Side-chain replacements in a minibinder against an anti-sigma factor antagonist

The target is an anti-sigma factor antagonist from Desulfovibrionaceae.

Target sequence: MALNQIDEGGVVILAVDGNLDGEGTQALEEKVLSLLENGTTKLLFDFSGLDYINSSGLRVLVLAYQRLKKNSGLVAICGVKDYIQEVFEVSGYDKIFPLYSSRADALGGL

Starting binder sequence: SDVEKLRGLLKSIERIRRELEAAEGDPFEIVQKAVNAAFDAIEKDFGLYEEMILAAYRELPDPAEKAEFKRTFSDFMPALFRKLDQ

The two are predicted to dock like this:
């Protein structure tokens, strides 16, 4: 799992490549908590490189939502592949997170 | 079977949602406990492989049962929001 941070117009973008499971999830969680501690208020998960997500990865997304909601922040997701989109639909995440087709679309909406 | 495990999971999620809605106290603690309980219920029968949940979901024979499954999970998320907004 590779994780890249991009800062664009007041939005922090976390681009995730590979799998969000076990060890990959821990790295993402630590990064999210760090960003929140440093005052991040707009967070975009770019999942265009995401191949797999399990329950541990989904927990991190809920954590990010909880913390940003508490601080009147925003969180969104972009670039979700067809398989991951179906995981989100079954889990109800599509009703919670704004889902955008691309990073550019997401930045336009945040 | 995986379908029977899925039906059991559906019942567990509904129970956790009801307990979340009835709980009083610190909203962030209550929500965290409900989230952990829901994911623990998933992991009990499906491990860490949510793709197996999707496979079982696709094998459900009745469209009404598929819709009930989606509603049960999707109702859980708004209940979290209502608690956090208190």
């Amino acid at each position: 799992m590779a994780l890249n941070q991009i800062d664009e117009g007041g939005v922090v973008i976390l681009a995730v490549d590979g799998n969000l499971d076990g060890e990959g999830t821990q790295a993402l969680e630590e990064k999210v908590l760090s960003l929140l501690e440093n005052g991040t208020t707009k967070l975009l998960f770019d999942f265009s490189g995401l191949d797999y997500i399990n329950s541990s990865g989904l927990r991190v997304l809920v954590l990010a939502y909880q913390r940003l909601k508490k601080n009147s922040g925003l969180v969104a997701i972009c670039g979700v592949k067809d398989y991951i989109q179906e995981v989100f639909e079954v889990s109800g995440y599509d009703k919670i997170f704004p889902l955008y087709s691309s990073r550019a679309d997401a930045l336009g909406g945040l | 079977s995986d379908v029977e495990k899925l039906r059991g999971l559906l019942k567990s999620i509904e129970r956790i949602r009801r307990e979340l809605e009835a709980a009083e106290g610190d909203p962030f603690e209550i929500v965290q406990k409900a989230v952990n309980a829901a994911f623990d219920a998933i992991e009990k029968d499906f491990g860490l492989y949510e793709e197996m949940i999707l496979a079982a979901y696709r094998e459900l024979p009745d469209p009404a049962e598929k819709a009930e499954f989606k509603r049960t999970f999707s109702d859980f998320m708004p209940a979290l929001f209502r608690k956090l907004d208190q």

All structures and binding effects described here are predicted by computer, not measured in a laboratory.

So here's the deal with the first candidate, Y49L+E51L+S74Y: it is predicted to bind the target worse than the starting binder. The replacements put leucines in a loop and in helix 3, and a bulky ring in helix 4. Neither binder can be placed reliably on the target, so contacts cannot explain the loss. The start remains the running best.

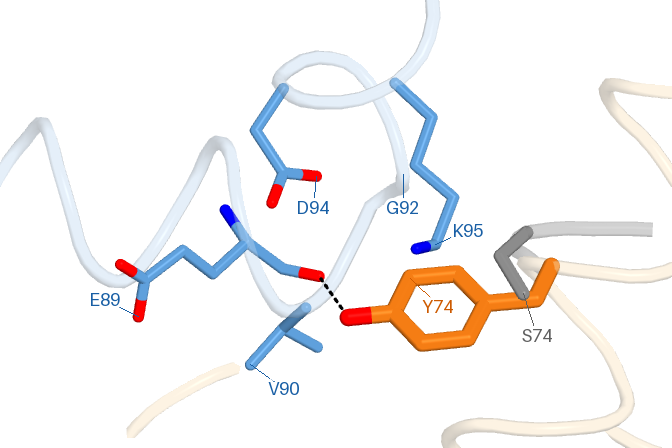
S74Y is shown with the old side chain in gray, the new one in orange, and target residues including Glu89, Asp94 and Lys95 in blue. Throughout, dashed lines are the polar contacts of just the one model drawn; the text counts only contacts that most of the models share.

After E43D, the binder is expected to match the running best in affinity. This helix 2 replacement shortens the side chain and keeps its negative charge. The binding arrangement is still uncertain, and Glu43 stays.

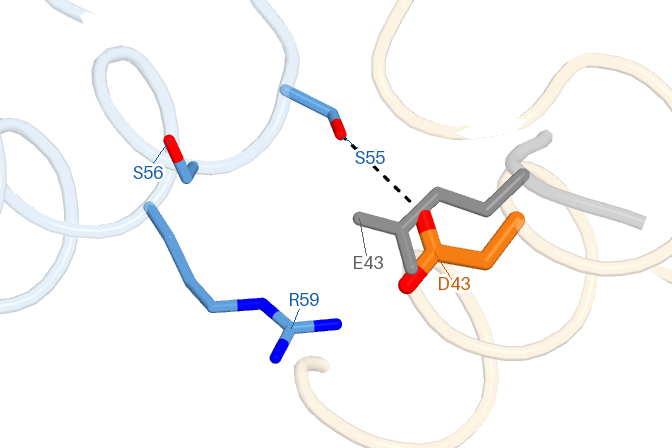
E43D is shown with target Ser55, Ser56 and Arg59.

The F81V candidate is modelled as a far better binder than the running best. A credible complex now appears, with Val81 in binder helix 4 resting against target Tyr65 and Ile96. Both side chains are hydrophobic, so the likely difference is size: the phenylalanine ring may keep the helix from settling against the target. F81V is carried forward.

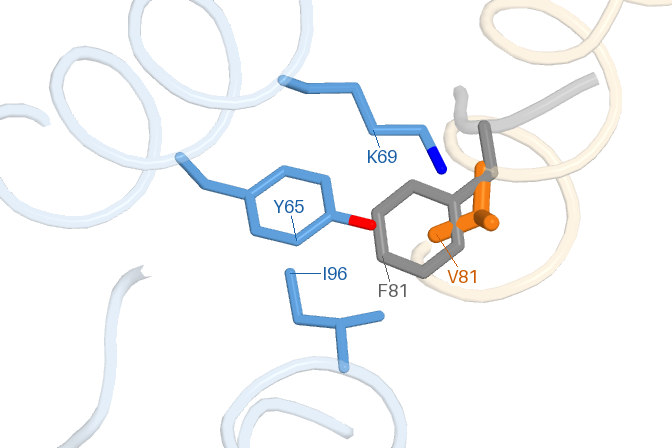
F81V is shown with target Tyr65, Lys69 and Ile96.

With E51N+F69V, the prediction is weaker binding. Binder Glu51 lies against target Tyr52 and hydrogen-bonds to it, whereas Asn51 meets only target Tyr83. The smaller Val69 gives up a faint contact with target Val90. Elsewhere, the binder loses a backbone hydrogen bond to target Ser55, the contact of its Phe73 with Val90, and a salt bridge to target Lys95. The pair seems to unsettle the wider interface and is set aside.

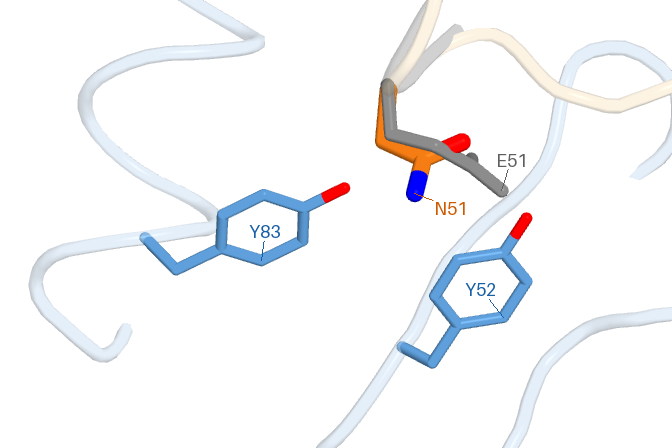
E51N is shown with target Tyr52 and Tyr83.

After Y49D+P78L, the binder shows a predicted gain in affinity over the running best. In the binder's loop, Asp49 drops the tyrosine's marginal contact with target Tyr52, while Leu78 meets target Lys95 just as proline does. Other contacts shift, appearing at target Lys69, Ser55 and Val90, while binder Leu48 and Lys70 lose some of theirs. Removing proline may steady helix 4, and aspartate may suit a loop facing water, but neither is tested alone. Both are kept.

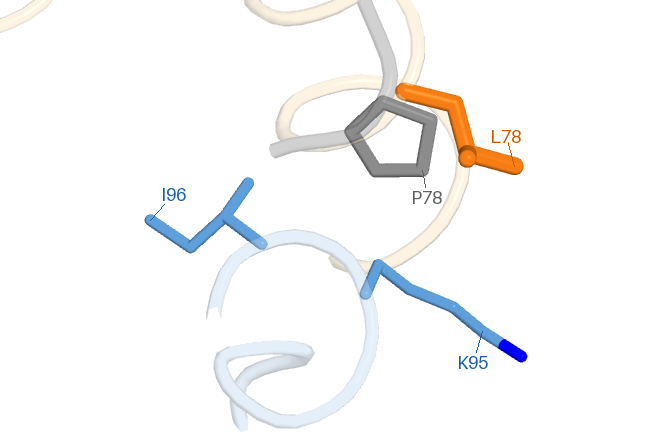
P78L is shown with target Lys95 and Ile96.

The V81E candidate is computed to be about as good a binder as the running best. Binder Val81 only grazes target Tyr65, Lys95 and Ile96, while glutamate lies along Tyr65 and hydrogen-bonds to it. Tolerance of a charge suggests that the earlier gain at this position comes from losing the ring, with no special need for valine. Val81 stays.

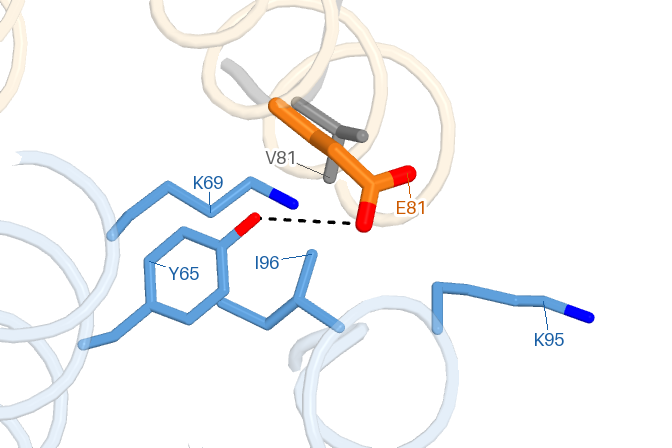
V81E is shown with target Tyr65, Lys69, Lys95 and Ile96.

Here's the deal with F28N+E51H+D75E: predicted binding is about the same. Binder His51 sits closer against target Tyr52 and Tyr83 than glutamate does, and hydrogen-bonds to Tyr83 and the Ile53 backbone. Binder Asn28, however, keeps target Lys70 but loses Lys69, and position 75 makes no lasting contact either way. Gains and losses may cancel, and nothing is carried forward.

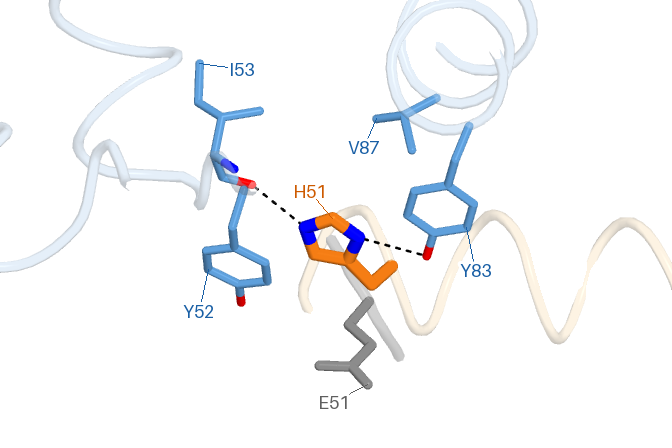
E51H is shown with target Tyr52, Ile53, Tyr83 and Val87.

After F39Y+E51Y, the binder is expected to lose affinity relative to the running best. Phe39 in binder helix 2 covers target Ser55, Leu58, Arg59 and Val62. Tyrosine adds a hydrogen bond to target Tyr93 but leaves the hydrophobic Leu58 and Val62. Binder Tyr51 reaches target Ile53 and Val87, while nearby binder Leu54 parts from target Tyr83. The larger side chains may disturb the fit more than their hydrogen bonds repay. Both are dropped.

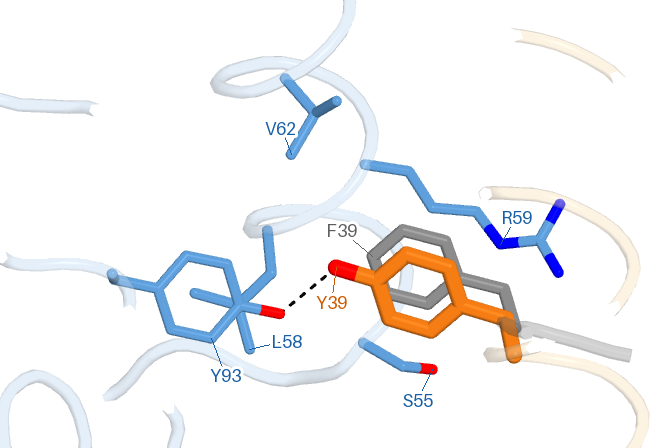
F39Y is shown with target Leu58, Arg59, Val62 and Tyr93.

The V31K+F39V+F73Y candidate is predicted to be a far worse binder than the running best. Beforehand, binder Val31 meets target Gln66, Phe39 covers the patch around target Leu58, and Phe73 meets target Ser91. Afterward, no dependable complex remains to inspect. The added charge, lost bulk or extra hydroxyl could each contribute, and the set is discarded.

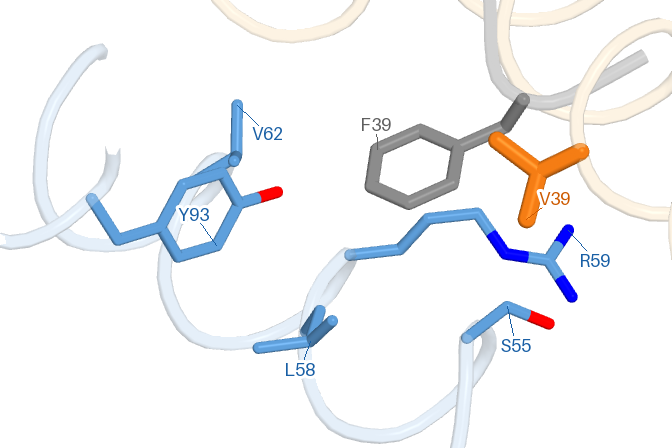
F39V is shown with target Ser55, Leu58, Arg59 and Val62.

With E51N+F69V+F73L, the prediction is stronger binding. Where binder Glu51 only brushes target Tyr52 and Tyr83, Asn51 hydrogen-bonds to both and to the Ile53 backbone, as suits an amide that can both donate and accept. Binder Val69 loosens contact with target Val90, Leu73 retains target Ser91, and binder Glu50 gains a hydrogen bond to target Tyr93.

E51N+F69V fares worse in its earlier setting, so its effect seems to depend on context, whether that is F73L, the intervening Y49D+P78L, or both. All three replacements join the running best.

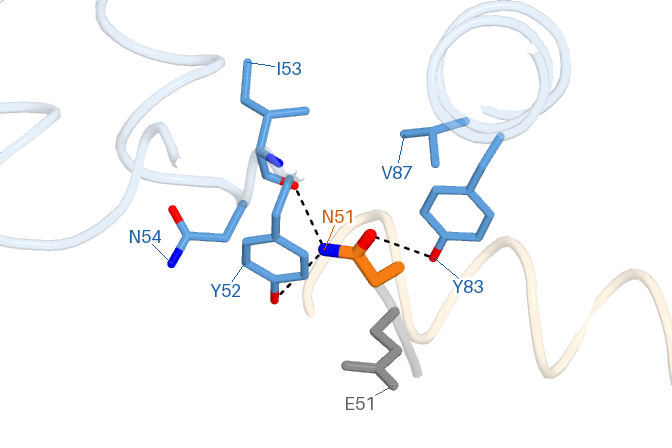
E51N is shown with target Tyr52, Ile53, Asn54 and Tyr83.

After A23G+N36D+S74D, computed affinity is level with the running best. Binder loop position 23 stays off the target, and Asp36, like asparagine, only skims target Arg59. Binder Asp74 keeps serine's contact with target Lys95 but approaches the like-charged target Asp94, so repulsion may offset any attraction. None is kept.

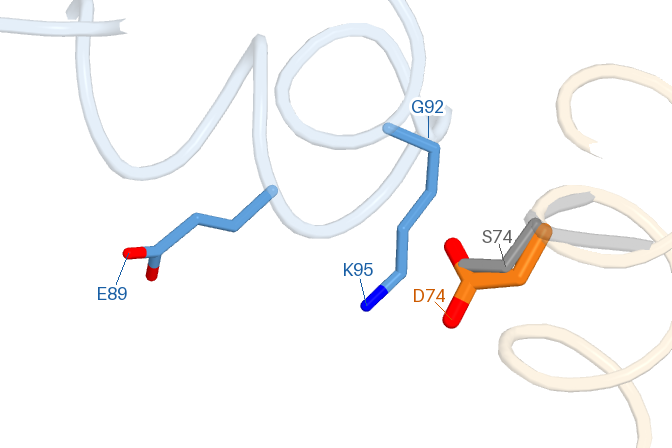
S74D is shown with target Glu89, Gly92 and Lys95.

The E50D candidate is modelled as about as good a binder as the running best. The shorter acid in helix 3 keeps target Leu58 and the hydrogen bond to Tyr93, trading contact with target Ser55 for a hydrogen bond to Ser91. Either acid appears to suit this site, and Glu50 stays.

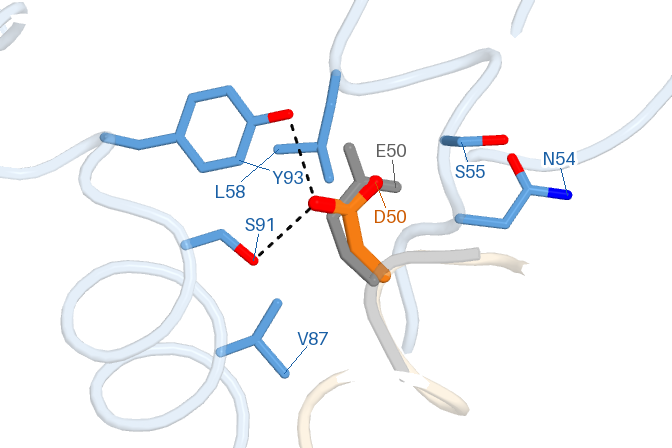
E50D is shown with target Ser55, Leu58, Ser91 and Tyr93.

Here's the deal with F28Y+L54Y: it is predicted to bind about the same. Binder Tyr28 keeps the ring against target Lys69 and Lys70. Binder Tyr54 covers target Tyr83, Glu86, Val87 and Val90 as leucine does, adding a hydrogen bond to Glu86. That bond may merely replace one with water, and the running best is unchanged.

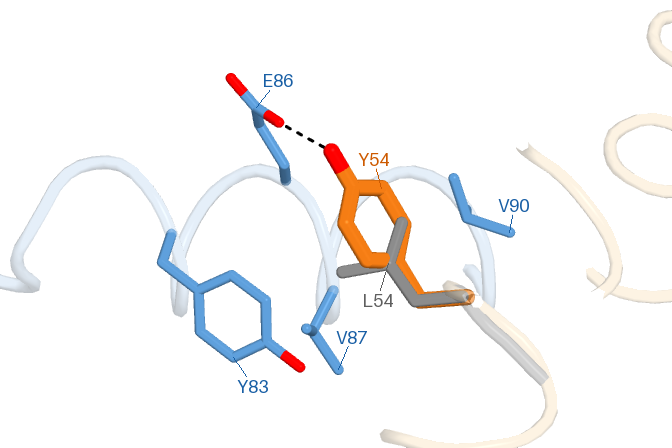
L54Y is shown with target Tyr83, Glu86, Val87 and Val90.

After F28Q, the binder shows predicted parity in affinity with the running best. Glutamine loses the ring's contact with target Lys69, retains Lys70 and hydrogen-bonds to the backbone of target Gln66. The position apparently does not require an aromatic side chain, though Phe28 is retained.

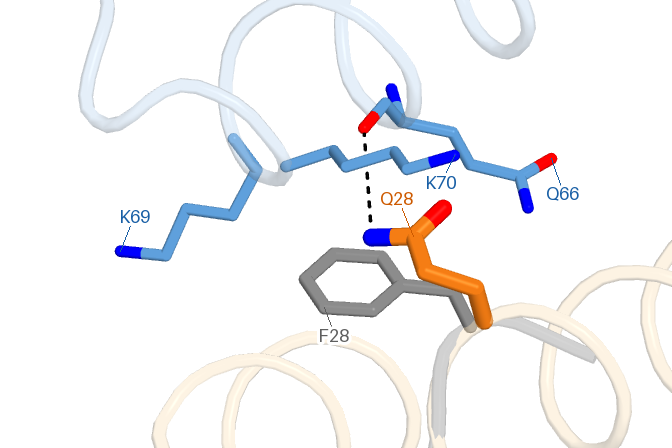
F28Q is shown with target Gln66, Lys69 and Lys70.

The D49L+S74D candidate is computed to be a far worse binder than the running best. Binder Leu49 loses aspartate's light contacts with target Tyr52, Asn54 and Ser55, and neighboring Glu50 lets go of target Tyr93. Binder Asp74 again approaches target Asp94. Since S74D is tolerated in another combination, suspicion falls on D49L, although it is not isolated. Aspartate may help the loop position Glu50. Neither replacement is kept.

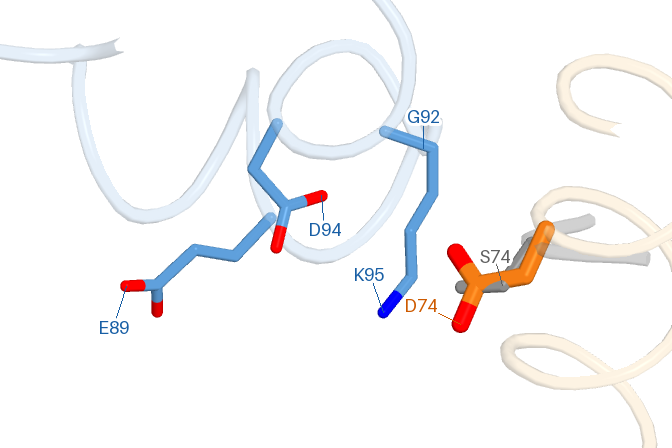
S74D is shown with target Glu89, Gly92, Asp94 and Lys95.

With K70L, the prediction is about the same binding. Lysine and leucine at this helix 4 position both lean on target Val90, suggesting that the hydrocarbon portion makes the contact and the charge matters little. Lys70 stays.

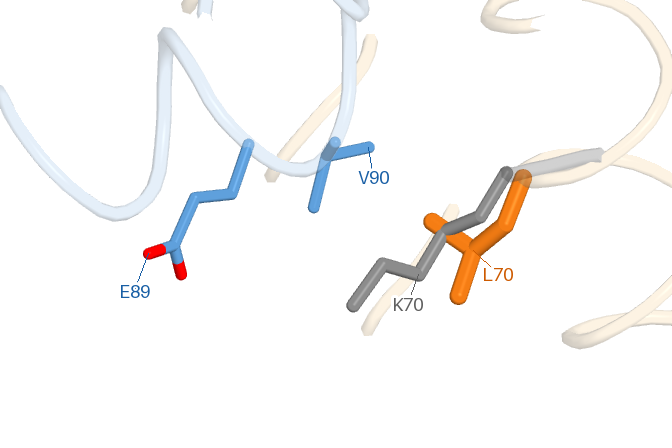
K70L is shown with target Glu89 and Val90.

After Q32H+F39D, the binder is expected to match the running best in affinity. Binder position 32 grazes target Gln66 either way. Asp39 gives up the ring's contacts with target Ser55, Leu58 and Val62 and forms a salt bridge to Arg59, while binder Asp40 loses its own bridge to that arginine. The new pairing may compensate, but the contacts do not fully explain the tolerance. The pair is not carried forward.

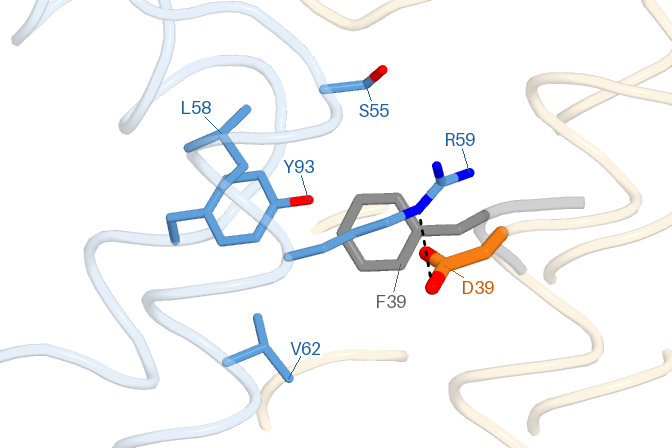
F39D is shown with target Ser55, Leu58, Arg59 and Val62.

The best design overall carries Y49D+E51N+F69V+F73L+P78L+F81V. It has a confidently modelled interface and is predicted to bind far better than the start.

Final binder sequence: SDVEKLRGLLKSIERIRRELEAAEGDPFEIVQKAVNAAFDAIEKDFGLDENMILAAYRELPDPAEKAEVKRTLSDFMLALVRKLDQ

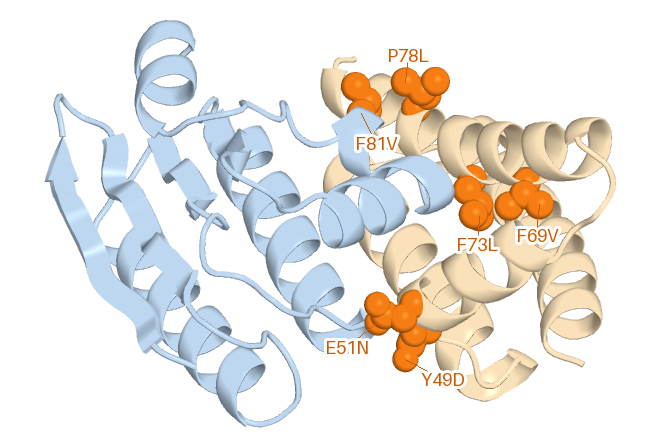
The whole final complex is shown with the target in pale blue, the binder in pale orange, and side chains that differ from the start as orange spheres.

Against this target, the predictions most clearly favor avoiding phenylalanine at binder position 81, near target Tyr65 and Ile96, where valine and glutamate both serve. Along the rest of helix 4, the favored design places hydrophobic Leu73, Met77, Leu78 and Leu84 against the target's Ser91 to Ile96 stretch and Tyr65, with binder Asp85 pairing with target Lys69.

Around helix 3, the predictions favor aspartate over leucine at binder position 49 and a compact hydrogen-bonding asparagine at 51, facing target Tyr52, Ile53 and Tyr83. Both preferences come from combinations, and Asn51 is favored only alongside the other retained replacements. Either acid at binder position 50 reaches target Tyr93, leucine or tyrosine at 54 covers target Val87 and Val90, and binder Arg58 pairs with target Glu86.

On helix 2, the favored design sets Val35 and Phe39 over the target's Leu58 and Val62 patch, with acidic Asp40 and Glu43 beside target Arg59. Combinations containing tyrosine or valine at binder position 39 are disfavored, while one containing aspartate is tolerated. Binder positions 28 and 70 accept varied chemistry, and an extra hydrogen bond is not by itself a reason to expect tighter binding.